Editing a minibinder against Arabidopsis DHAR4

The starting design was a 63-residue minibinder that set three helices against a largely helical site on DHAR4, a probable glutathione S-transferase from Arabidopsis thaliana.

Target sequence: MGIEVCVKAASGAPDVLGDCPFGQRILLTLEDKKLPYKTHLIDVSLKPDWFLAISPKGKLPLVKFDEDENWVADSDLIVGIIEEKYPEPSLVTFPPEFASVGSKIIGAFVMFLTSKDHANDGSDMALLDELEALDHHLKTHVGPFVAGDKVTVVDLSLAPKLYHLETTLGHFMDWCVPESLTNVRDYMKVLFSLESFEKTKAAKEYLIASWAPKLDV

Starting binder: MISLIDFIRNGEFSSDEEMIASLVSYLIDNYDGDYSEIRDYYLNFFKEEFGDIVDVDEIIKSR

Modelled complex:
Amino acid sequence: MGIEVCVKAASGAPDVLGDCPFGQRILLTLEDKKLPYKTHLIDVSLKPDWFLAISPKGKLPLVKFDEDENWVADSDLIVGIIEEKYPEPSLVTFPPEFASVGSKIIGAFVMFLTSKDHANDGSDMALLDELEALDHHLKTHVGPFVAGDKVTVVDLSLAPKLYHLETTLGHFMDWCVPESLTNVRDYMKVLFSLESFEKTKAAKEYLIASWAPKLDV
Amino acid sequence: MISLIDFIRNGEFSSDEEMIASLVSYLIDNYDGDYSEIRDYYLNFFKEEFGDIVDVDEIIKSR
């Protein structure tokens, strides 16, 4: 009996792991828990009938923890169940107020990336404000992670988002995290160097291919 | 009304699902008239990009 995971396949490459940051969050959690799992790659352009039978709304990521259990959607719920079922090694973010560190980055990133007037609508400053808040947290607390010297679930939530941010803003807007935000830049280097991150990331060309049609560029 | 950018900056969200659902609800409730094209763009964008974690169509129906 083992853990089974459905995650997005790369566009045009149904046997290659896709770029979904919420899918990667789950895979990162399983990898850092040292849990064995079987991966089902789902071609979202042509979702198979067997997948739609277990996920009628087509939701991903999707996890089944045992042959006798139902499939679970919702990445927050899935992460909570993993910690409850497999408490060691602990990935709990403590103190609990650190769980929200960087929580607005994905929203600000999306608004900046999708803005047609980002120089004038404040979207660049909104993203910089969130990155500066993360930088300050990392500067003023024991690191290299948000909650100390061990990775926790807040880092595993942030890592795929920061990878998307670096890749897409770099490619589409020729933009990078300011050099003055040294703690964020060092944190990203640490996150992207994790063995679990290397095993679970999609190649940058697949992120770019996934985002390009959504940006109508 | 406030922009989506200010909505995010001023808000408190316990999850990505809650943040996107709140943005979708805010768009439906507040982006009409001259803003309807922007609303429709972002509703479709959230459905395509975040549809795996939020049921945008269900939120639209509930309104």

All structures and changes in binding were computed, not measured. In the binder's first helix, L4 and I5 rested on target M111, and I8 lay against target K104 and G107. In the second, D16 formed a salt bridge with target K161. The third laid a row of aromatic residues across target F22, I106, V110, M111, T114 and W211. Each new design was made from the best so far, called the reference, and compared with it.

The edit E17->R was expected to leave the complex about as strong as before. Binder E17, in the second helix, sat near the like charges of target D74 and D76. Arginine removed that repulsion but hardly reached either aspartate, which may explain why reversing the charge achieved so little. The edit was not kept.

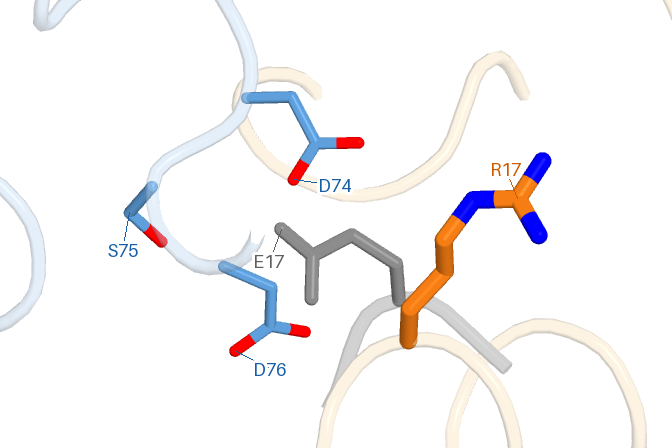
E17->R near target D74, S75 and D76, with the old side chain in gray, the new one in orange and target residues in blue. Here and below, any dashes link polar atoms that lie close in one sampled model; the discussion ignores those that don't recur across predictions.

The design carrying I53->T was predicted to be a weaker binder than the reference. In the third helix, threonine kept isoleucine's contact with target F22 and added hydrogen bonds to target K59 and L60. Such bonds must compete with water, and they may not have repaid the loss of nonpolar surface against the aromatic ring. Isoleucine stayed.

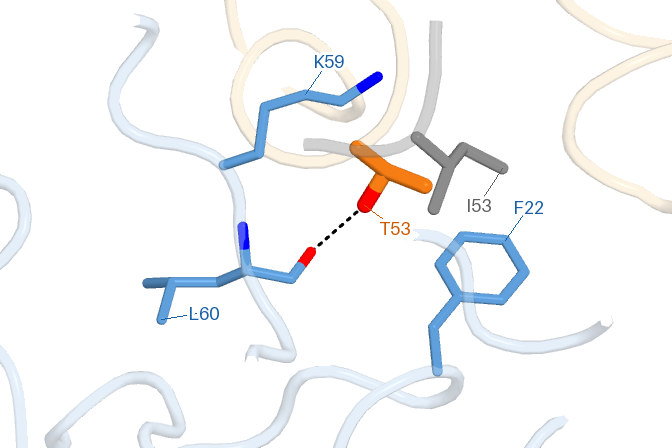
I53->T beside target F22, K59 and L60.

R9->Q probably made no difference to binding, according to the prediction. This first-helix residue exchanged a salt bridge with target D129 for hydrogen bonds to target E130 and the backbone of A126. One set of polar contacts apparently stood in for another, and the reference was unchanged.

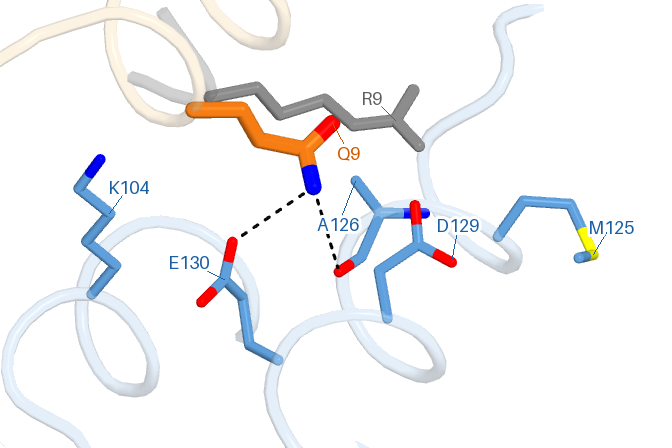
R9->Q with target K104, A126, D129 and E130.

Together, I8->V and I53->T were expected to weaken the complex. The shorter valine still touched target G107 but lost hold of K104, while threonine again met target F22. Since I53->T had been unfavorable alone, the loss could not be pinned on valine. Neither edit was kept.

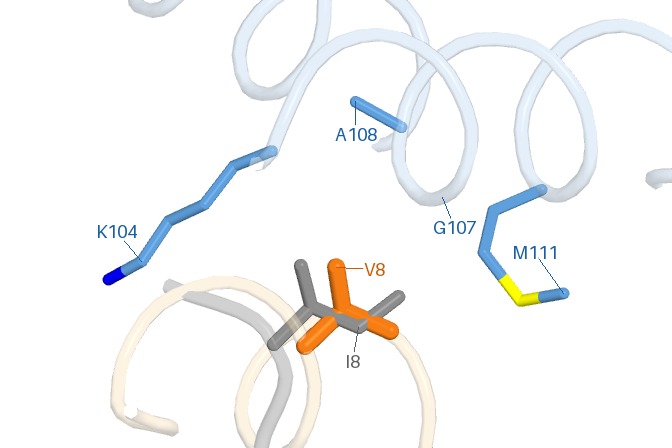
I8->V with target K104, G107, A108 and M111.

With S15->D, the design was a far weaker predicted binder. Binder S15, in the loop before the second helix, only grazed target D76. Another negative charge beside binder D16 and E17 might have been repelled by that acidic part of the target, but the variant could not be placed reliably, so no contacts supported this idea. Serine was retained.

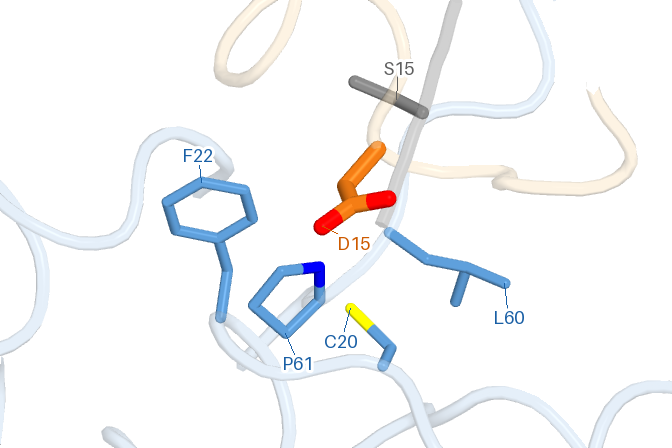
S15->D, with the old binder laid onto the new pose and target C20, F22, L60 and P61 drawn.

M19->F probably impaired binding, as modelled. Methionine in the second helix lay over target G107, and phenylalanine reached target K104 and I106 as well. Meanwhile, binder I5 shifted from target M111, D121 and S123 toward M125 and A126. The rigid ring may have gained its contacts by displacing the first helix. The edit was dropped.

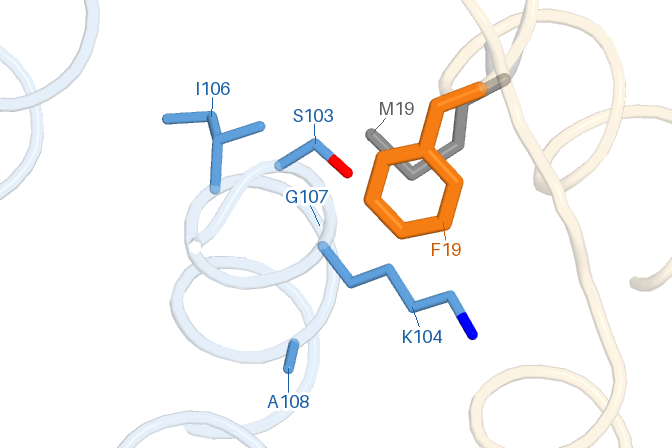
M19->F against target K104, I106 and G107.

The pair L4->F and M19->S was expected to weaken the complex greatly. The original side chains had covered target M111 and G107, respectively. Enlarging one while making the other small and polar could have spoiled the nonpolar fit, but no dependable arrangement of the complex emerged, and the effects could not be separated. Both edits were discarded.

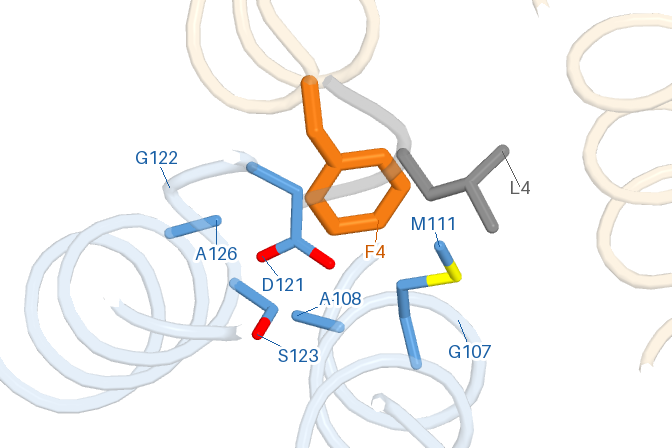
L4->F, with the old binder laid onto the new pose, near target G107, M111, D121 and S123.

As a variant of the reference, E49->Y was a stronger predicted binder. Glutamate in the third helix had touched target W211 and formed a salt bridge with K214. Tyrosine gave up the charge pair but lay against both residues, reached target V110 and hydrogen-bonded to target H164. A ring tipped with a hydroxyl seemed well suited to this mostly nonpolar patch with a histidine at hand. This design became the reference.

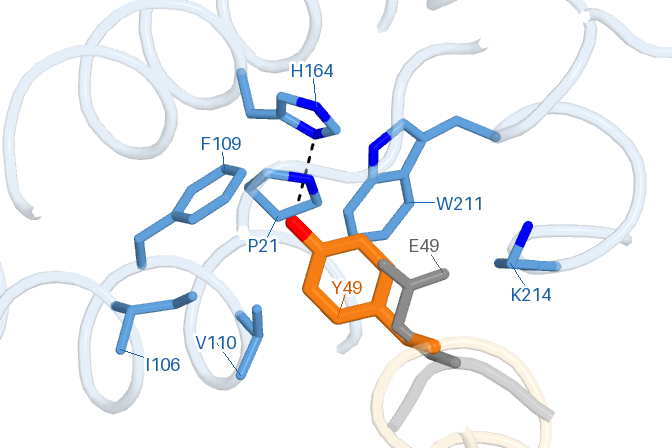
E49->Y among target V110, H164, W211 and K214.

Next door, E48->W probably improved binding, by the same modelling. Glutamate had contacted only target K214, whereas tryptophan spread across S210, W211 and K214. Its broad ring plausibly buried more surface, including the nonpolar stem of the lysine. The new reference carried both W48 and Y49.

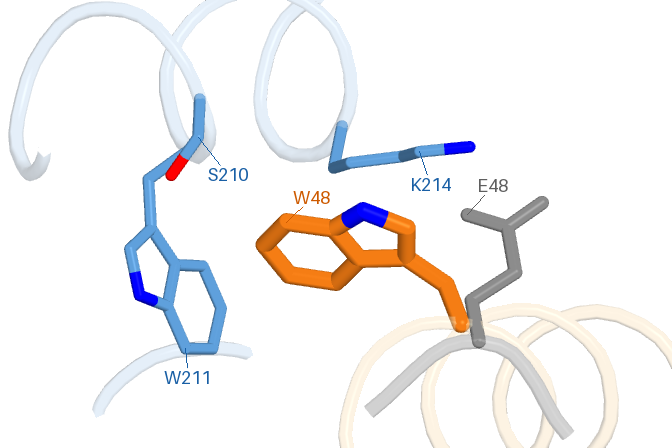
E48->W against target S210, W211 and K214.

L4->S was expected to weaken the complex severely. Leucine had nestled against target M111, which serine scarcely reached. A few contacts appeared elsewhere, but they apparently could not replace this hydrophobic support for the first helix. Leucine stayed.

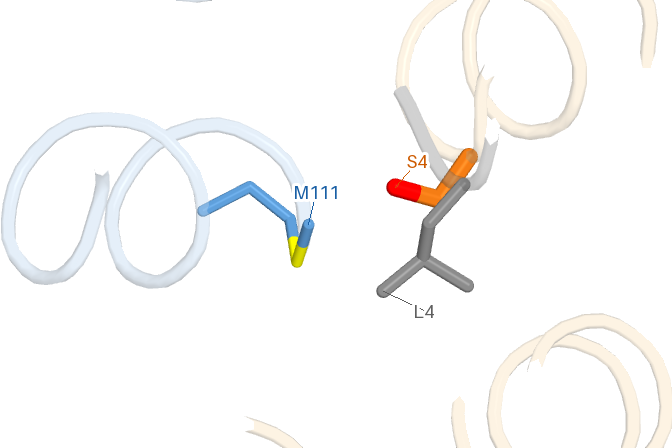
L4->S beside target M111.

The design combining I8->V with W48->E was predicted to bind much more weakly than the reference. Binder position 8 slipped from target M111 to G107, and position 48 lost target S210 and W211. Undoing the tryptophan gain presumably explained part of the decline, and the smaller valine may have added to it. Neither edit was carried forward.

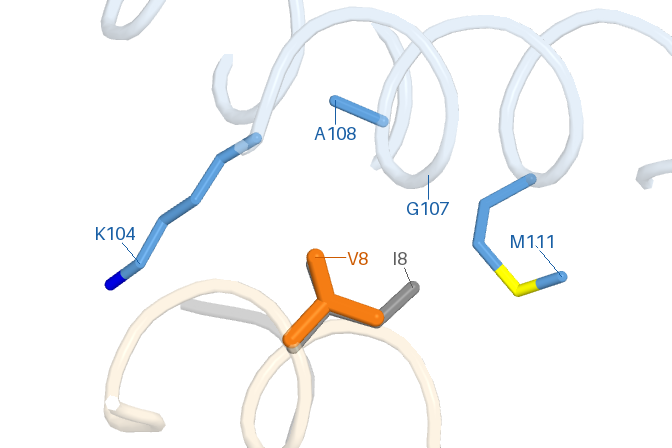
I8->V, made alongside W48->E, with target K104, G107, A108 and M111.

G11->D probably impaired binding, and by a large computed margin. This residue, in the loop after the first helix, kept its backbone hydrogen bond to target K104. However, binder I8 lost target M111, and binder F13 lost target K104. Glycine allows backbone angles that other residues adopt less easily, so aspartate may have strained the loop. Glycine was retained.

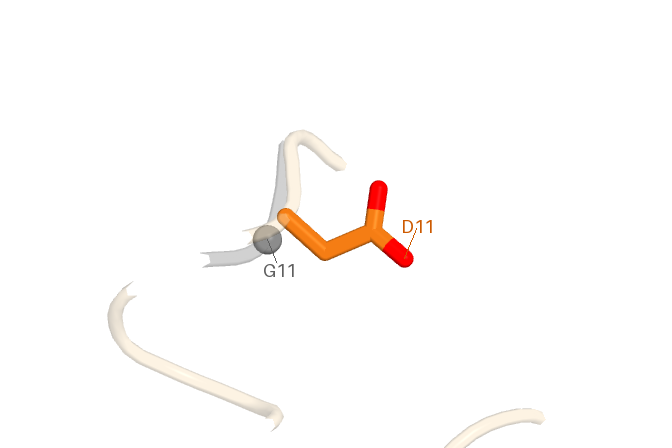
G11->D, with no target residue near enough to be drawn.

Together, I8->F and L27->V were expected to strengthen the complex. Isoleucine had leaned on target M111, while phenylalanine covered K104, G107, A108, M111 and A126 and kept the backbone hydrogen bond to K104. The target's small glycine and alanines plausibly left room for a ring. Binder position 27, in the second helix, went from no lasting contact to brushing target M111. Binder L4 also took over target D121 and S123 from binder I5. The contacts pointed toward F8, but neither edit was tried alone, so the credit belonged to the pair. Both entered the reference.

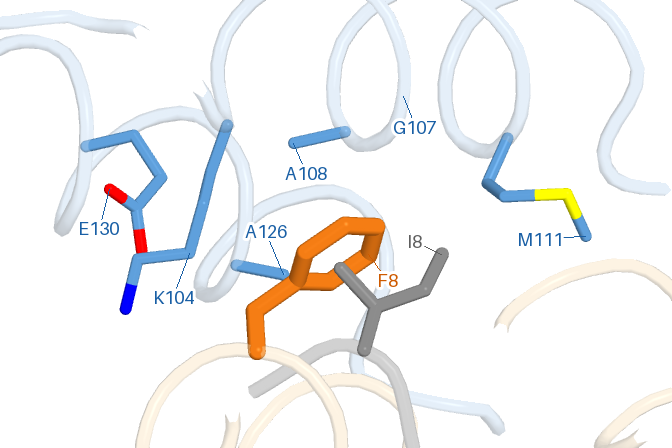
I8->F among target K104, G107, A108, M111 and A126.

With Y49->T, the design was predicted to bind about as well as the reference. Tyrosine had contacted target P21, I106, V110, H164 and W211, and threonine kept only W211. The local contacts did not explain this tolerance, although a new salt bridge between binder D16 and target R25 may have compensated. The earlier gain at position 49 might therefore have owed as much to removing glutamate as to adding a ring. The reference kept tyrosine.

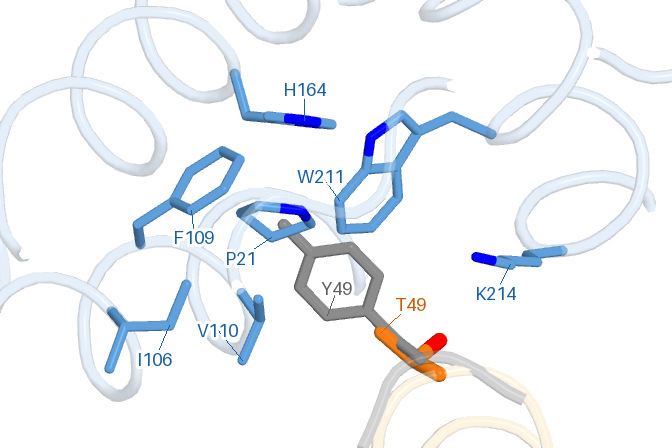
Y49->T with target P21, I106, V110, H164 and W211.

The best design overall carried I8->F, L27->V, E48->W and E49->Y, and was predicted to bind far better than the starting design.

Final binder: MISLIDFFRNGEFSSDEEMIASLVSYVIDNYDGDYSEIRDYYLNFFKWYFGDIVDVDEIIKSR

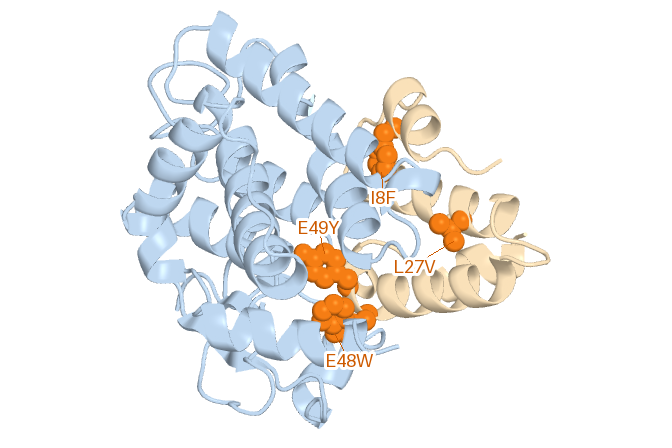
The final complex, with the target in pale blue, the binder in pale orange and side chains that differ from the start as orange spheres.

The predictions favored hydrophobic cover on two parts of the target. Around target G107 and M111, they preferred leucine at binder position 4, flexible methionine at 19, and phenylalanine at 8 together with valine at 27. Around target W211, they preferred tryptophan at binder position 48 and an uncharged residue at 49, where tyrosine and threonine served about equally. Binder F45, F46 and F50, never edited, lined the surface from target M111 to W211 and F22, and nonpolar isoleucine suited binder position 53.

Changing the charge at binder positions 9 and 17 mattered little. The predictions argued against small polar residues at binder positions 4 and 53, phenylalanine at 19, glutamate at 48 or 49, and aspartate in place of the loop residues G11 and S15.